The target is a glyoxalase from the Terrabacteria group.

Target sequence: MNPQLNAIGLVTTDLAASLSFYRLLGLDIPADAEDYPHVEATAGGIRVMWDTVEVVESFSGKWTPPTGSHRVALAFDCGTAAQVDAAWARFVAAGHGGTAPFDAPWGQRYASLVDPDGNAVDLFAPLPG

Starting minibinder: GVSARREGGKVVVKIDEVVKVKNKGKEKSSTINLDLEFPESEYSLDDTLYEITQILLKIAEEFVKEMGNKKEVEKEVRKVIAKVIDALDELQ

This is the structural model for those sequences.
Amino acid sequence: MNPQLNAIGLVTTDLAASLSFYRLLGLDIPADAEDYPHVEATAGGIRVMWDTVEVVESFSGKWTPPTGSHRVALAFDCGTAAQVDAAWARFVAAGHGGTAPFDAPWGQRYASLVDPDGNAVDLFAPLPG
Amino acid sequence: GVSARREGGKVVVKIDEVVKVKNKGKEKSSTINLDLEFPESEYSLDDTLYEITQILLKIAEEFVKEMGNKKEVEKEVRKVIAKVIDALDELQ
């Protein structure tokens, strides 16, 4: 049996800001999650884990923030093109502006966001028709 | 204030808000005064939110030109967008 992708781990310097961002995506993050230095929630059958820098350093040595362009993006299927647009508007209102939604040449309504730690997060849905 | 209601097969959104910022120690203000209608046959509530958000972002660009203080203008306009979201959510 091959290994299966099970979890994505995020290291954050501002846990409250990161959790607030991901709650807008509908992840079921407990209301008191900010009280803990390690948080988990499920998105589409995948565990998403947040660890503070302090937790990471407790078992992995010194952590240094990454620099440069992102190499990974988390892409969220919003269901419909209109749902991409409405989700984007909710992120704009929360101060998480990014590229406005557009009709991508690969057949998707598409919008790009950046989470509070600089990670790429994309919203998409199939275009109608 | 911001209000939204259904009337005659349309979603009607009214926005009457004052945006105030300080620039070089002086208070400046401009008004957002919009009365918008979105036929339900053509616009979902999600479509309506998107259209209004685009309008308000354009207004924010104009307010920055008029009043300066881009960061505070954008913050104040985001509060208006949040009120639109709340008003539309009450219709669902």

All the structures and outcomes here are computed predictions, and none has been measured.

Does binding survive the binder replacements Lys26→Glu, Thr48→Val and Phe63→Leu intact? Yes, and it is predicted to improve. Position 26 lies in the third strand and the other two in the first helix. None holds a steady contact with the target before or after, so the contacts neither explain the gain nor single out its source. This mutant becomes the reference, the design on which further replacements are made.

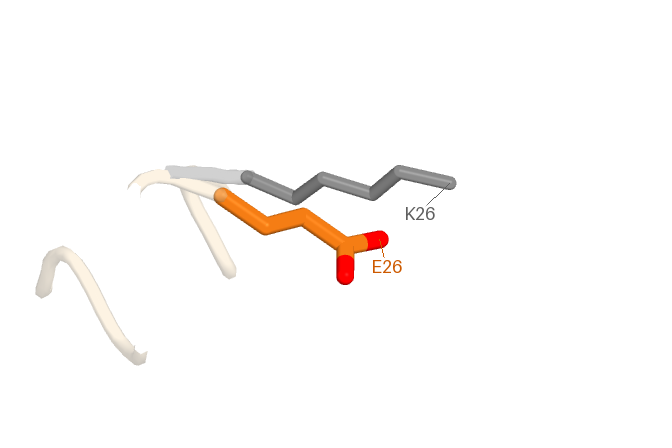
Lys26→Glu, with no target residue near enough to draw; close-ups show the old side chain in gray, the new one in orange and target residues in blue. Dashes in these pictures mark polar contacts in a single prediction; the text goes by what most predictions agree on, which may be fewer bonds.

Is it true that Arg78→Asn with Ile81→Val would leave binding unaffected? No, predicted binding drops sharply. In the binder's second helix, Arg78 lies against the target's Val92, Ala93 and Gly95, and Ile81 against its Ala93. The mutant has no reliable placement on the target. Both new side chains are shorter and may fall short of this patch, though their effects cannot be separated.

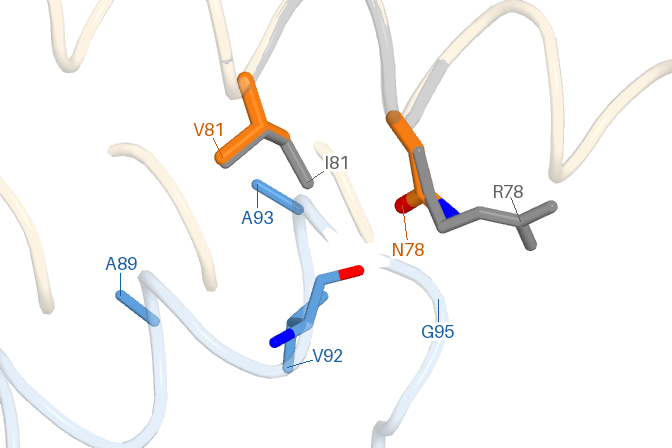
Arg78→Asn and Ile81→Val, overlaid on the reference pose, with target Ala89, Val92, Ala93 and Gly95.

If Asp46→Gln were made, would you call the result a stronger or weaker binder? Much weaker, by prediction. Asp46, in the first helix, rests on the target's Ala82 and Ala86, and glutamine touches the same pair. The contacts therefore leave the loss unexplained, though the missing negative charge may matter. We keep aspartate.

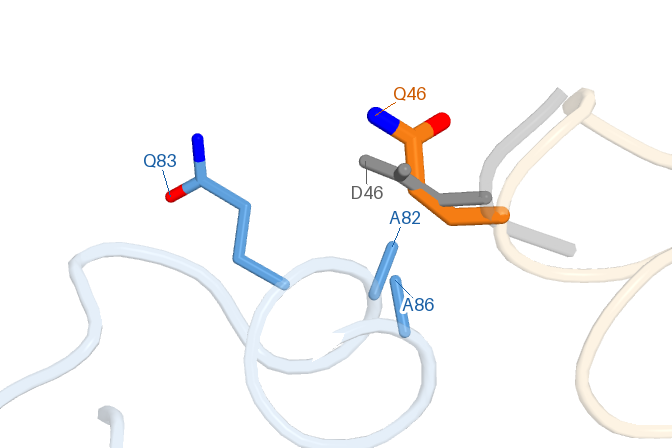
Asp46→Gln beside target Ala82, Gln83 and Ala86.

How does Leu49→Phe alter the way the binder recognises the target? Modelled recognition worsens greatly. Leu49, in the first helix, fits against the target's Ala86 and Ala89, whereas the mutant finds no convincing pose. Alanines let a neighbouring helix come very close, so a rigid aromatic ring probably needs more room than is available.

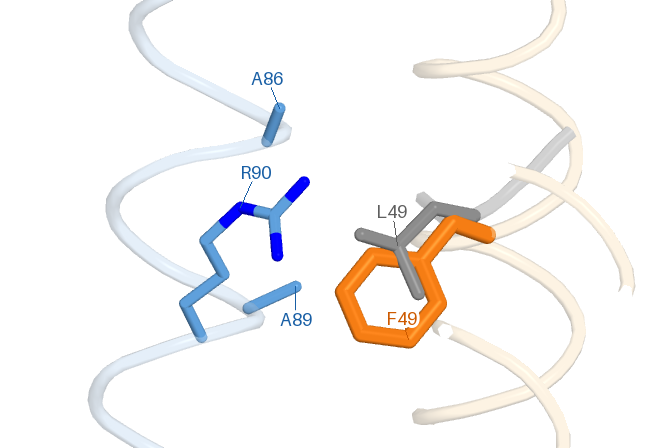
Leu49→Phe beside target Ala86, Ala89 and Arg90.

Imagine a binder that differs from the reference only by Gln54→Lys. How would its affinity compare? Its predicted affinity is higher. Gln54, in the first helix, leans on the target's Trp88, while lysine makes no lasting contact. That contact is evidently dispensable, but its loss does not explain the gain. Lys54 joins the reference.

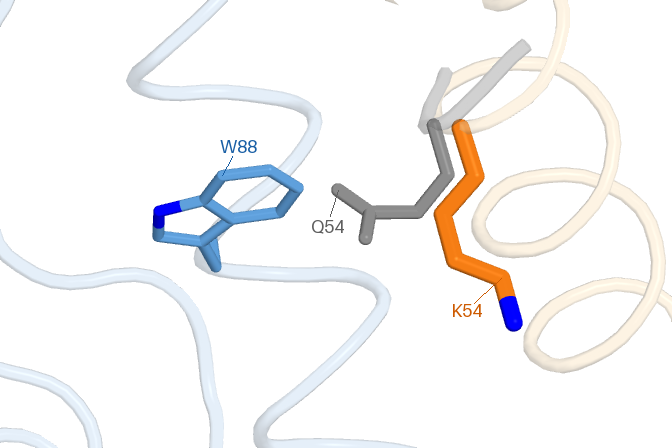
Gln54→Lys beside target Trp88.

Does binding survive Gln92→Asn intact? Yes, it is predicted to stay about the same. This is the binder's last residue, in a loop, and neither amide side chain engages the target steadily, so shortening it plausibly costs little. The reference keeps Gln92.

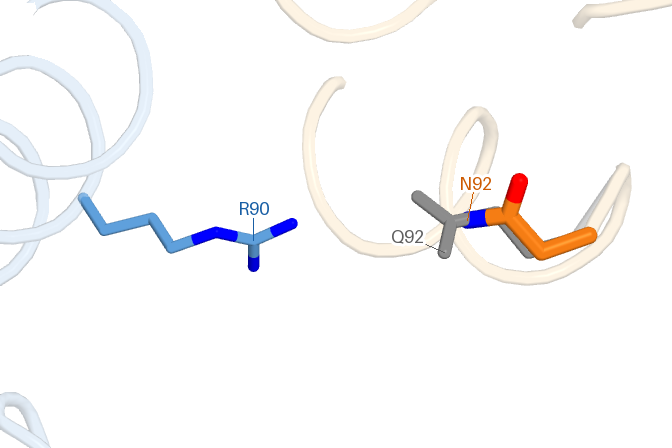
Gln92→Asn near target Arg90.

Is it true that Tyr50→Phe would leave binding unaffected? Yes, essentially unaffected in the prediction. Tyr50, in the first helix, nestles against the target's Asp85, Trp88 and Pro101 and forms a hydrogen bond with its Arg109. Phenylalanine, lacking the hydroxyl, gives up that bond but keeps the packing, which suggests that the ring does most of the work. With nothing gained, tyrosine stays.

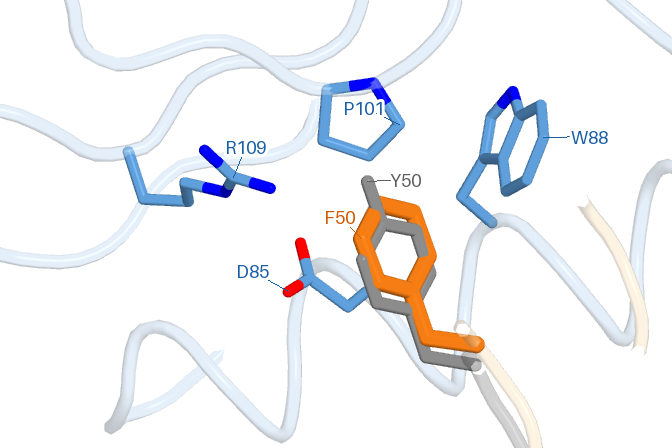
Tyr50→Phe among target Asp85, Trp88, Pro101 and Arg109.

If Ile85→Phe were made, would you expect a stronger or weaker binder? A far weaker one is predicted. Ile85, in the second helix, lies against the target's Arg90, and the mutant cannot be placed with confidence. The larger ring may be awkward to accommodate among these particular neighbours, so isoleucine stays.

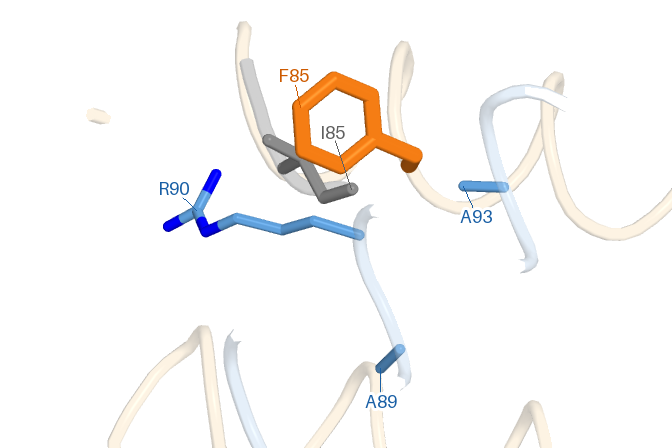
Ile85→Phe beside target Ala89, Arg90 and Ala93.

How does Asp46→Arg alter recognition of the target? Predicted recognition deteriorates badly. Where aspartate sits on the target's Ala82 and Ala86, arginine leaves the binder without a dependable pose. It adds length and reverses the charge, and either could be unwelcome beside a target helix that carries Arg90.

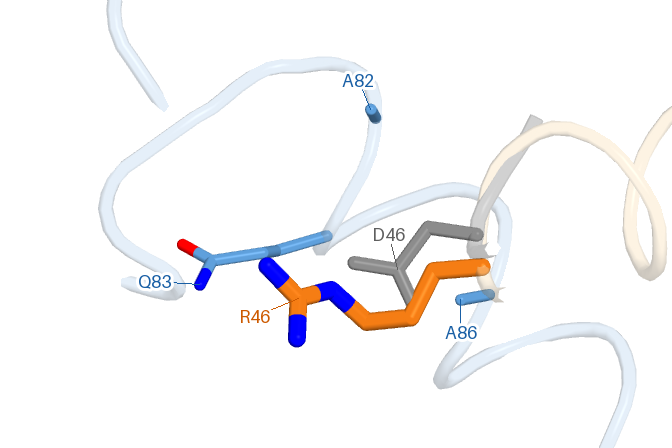
Asp46→Arg beside target Ala82, Gln83 and Ala86.

Imagine the reference with only Tyr50→Asn changed. How would its affinity compare? Computed affinity is much lower, and no clear binding pose remains. A small polar amide probably cannot replace the broad face that the ring offers to the target's Trp88 and Pro101.

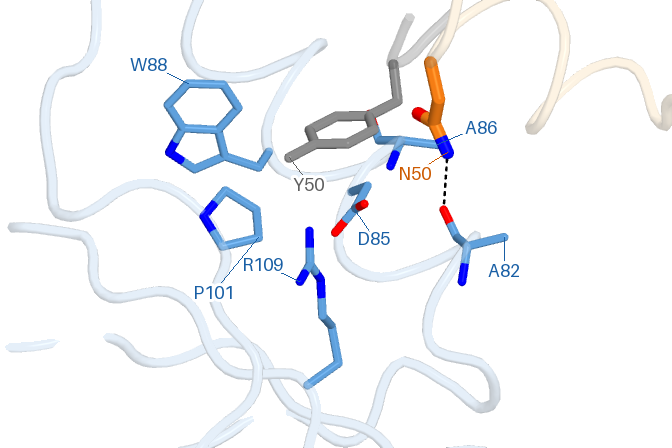
Tyr50→Asn with target Asp85, Trp88, Pro101 and Arg109.

Does binding survive Asp46→Asn intact? No, it is predicted to weaken greatly. Asparagine is nearly the same shape as aspartate and still touches the target's Ala82 and Ala86. Taken with glutamine and arginine, this points to the negative charge, perhaps attracted to the target's Arg90, although the reference shows no steady salt bridge between them.

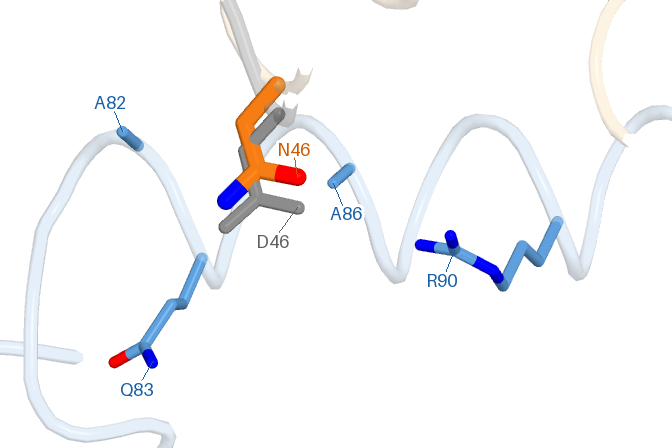
Asp46→Asn beside target Ala82, Gln83, Ala86 and Arg90.

Is it true that Tyr50→Ile with Ala82→Gln in the binder would leave binding unaffected? No, modelled binding falls steeply. The binder's Ala82, in the second helix, only grazes the target's Ala93, while Tyr50 covers the patch around its Trp88. The mutant has no trustworthy pose. Losing the ring is a plausible cause, but the longer glutamine could also interfere.

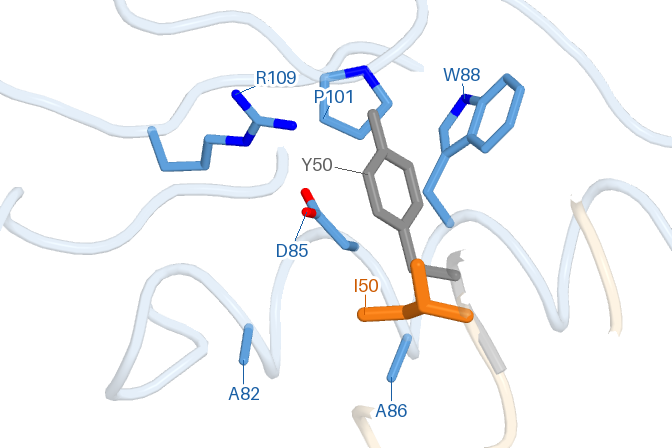
Tyr50→Ile with target Asp85, Trp88, Pro101 and Arg109.

If Asp46→Thr, Tyr50→Lys and Thr53→Trp were made together, would the binder be stronger or weaker? Far weaker, the prediction says. Thr53, also in the first helix, sits against the target's Trp88 and Ala89, where tryptophan may be too bulky. The mutant also loses the charge at 46 and the ring at 50, so no single replacement can be blamed for its uncertain placement.

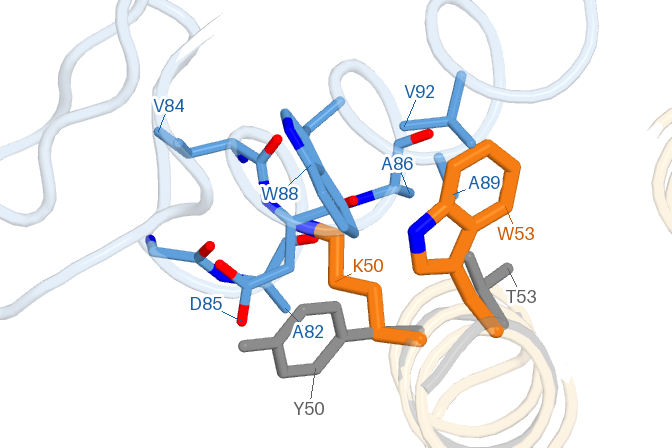
Tyr50→Lys and Thr53→Trp, overlaid on the reference pose, with target Asp85, Trp88, Ala89 and Val92.

How do Tyr50→Arg, Thr53→Leu and Ile81→Ala alter recognition? It is predicted to become much worse, with no settled pose. The ring against the target's Trp88 goes, the side chain over its Ala89 grows, and the one on its Ala93 shrinks. Any of these could spoil a close fit between helices.

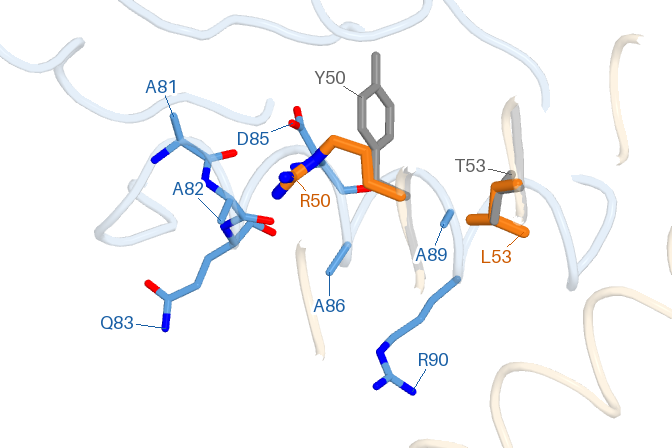
Tyr50→Arg and Thr53→Leu, overlaid on the reference pose, with target Ala82, Asp85, Ala86 and Ala89.

Imagine that the only difference from the reference is Tyr50→Leu. How would affinity compare? Expected affinity is far lower, and the binder's position becomes uncertain. Leucine is hydrophobic, yet only phenylalanine has stood in for tyrosine. The target's Trp88 and Pro101 seem to call for a flat aromatic surface.

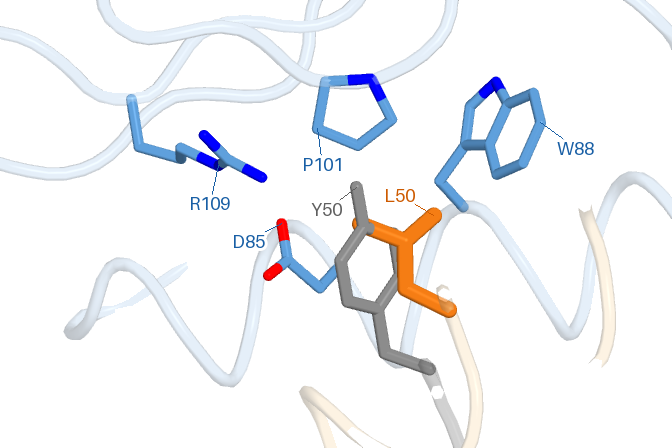
Tyr50→Leu among target Asp85, Trp88, Pro101 and Arg109.

Does binding survive Asp47→Thr with Asp89→Asn intact? Yes, and predicted binding improves. Position 47, in the first helix, just brushes the target's Ala82 either way. In the second helix, Asp89 forms a salt bridge with the target's Arg90, whereas neutral asparagine holds no regular contact. The bridge is apparently not essential, but the contacts do not reveal which replacement helps or why. Both enter the reference.

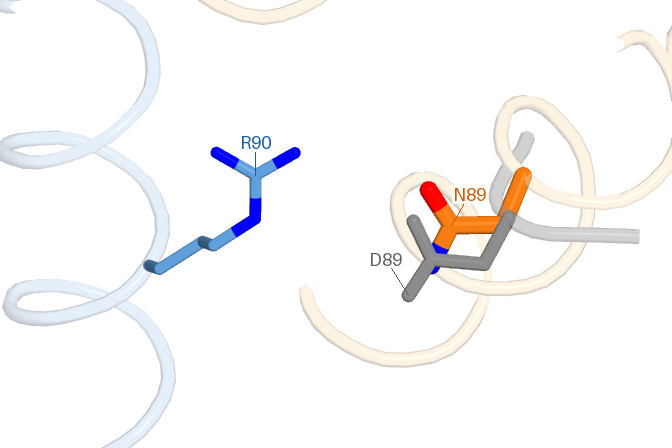
Asp89→Asn beside target Arg90.

Is it true that Arg78→Lys, Ile81→Val and Ile85→Phe would leave binding unaffected? No, predicted binding drops. Lys78 keeps the target's Gly95 and hydrogen-bonds to its His96 backbone, but lets go of Val92 and Ala93. Val81 touches the target's Val92 as well as Ala93, and Phe85 adds Ala93 to Arg90.

The binder's first helix changes partners too: Asp46 gains a salt bridge with the target's Arg90 but leaves Ala82, Leu49 leaves Ala86, and Lys54 meets Trp88. Phe85 can thus be accommodated in this setting, but the new contacts apparently do not repay the lost packing. The reference stands.

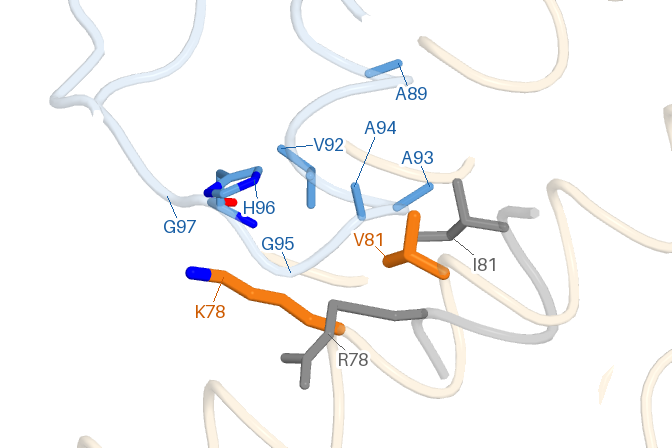
Arg78→Lys and Ile81→Val with target Val92, Ala93, Gly95 and His96.

The best design overall is this reference, carrying Lys26→Glu, Asp47→Thr, Thr48→Val, Gln54→Lys, Phe63→Leu and Asp89→Asn. It is predicted to bind far better than the starting design, with a confidently modelled interface.

Final sequence: GVSARREGGKVVVKIDEVVKVKNKGEEKSSTINLDLEFPESEYSLDTVLYEITKILLKIAEELVKEMGNKKEVEKEVRKVIAKVIDALNELQ

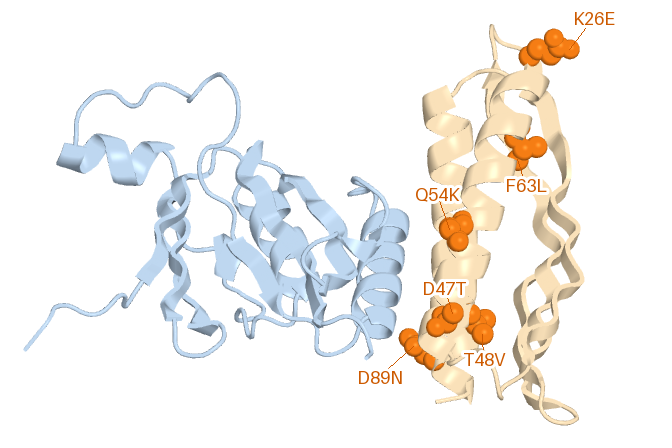
The final complex, with the target pale blue, the binder pale orange and side chains that differ from the start as orange spheres.

What, then, does this target want? The predictions favor two binder helices fitted closely against its alanine-rich helix. On the first, they favor negatively charged Asp46 over the target's Ala82 and Ala86, leucine at 49 against Ala86 and Ala89, and tyrosine or phenylalanine at 50 against Asp85, Trp88 and Pro101, with the hydrogen bond to Arg109 optional. Compact Thr53 and hydrophobic Leu57 cover the target's Trp88 and Val92, although Thr53 is changed only in combinations and Leu57 is untested.

On the second helix, they favor keeping long Arg78 across the target's Val92, Ala93 and Gly95, Ile81 on Ala93 and Ile85 on Arg90, with the evidence for 78 and 81 coming only from combined replacements. They argue against removing the charge at 46, losing the ring at 50, or putting phenylalanine at 49 or 85. The predicted gains come from preserving this core while changing residues at its edge or away from it.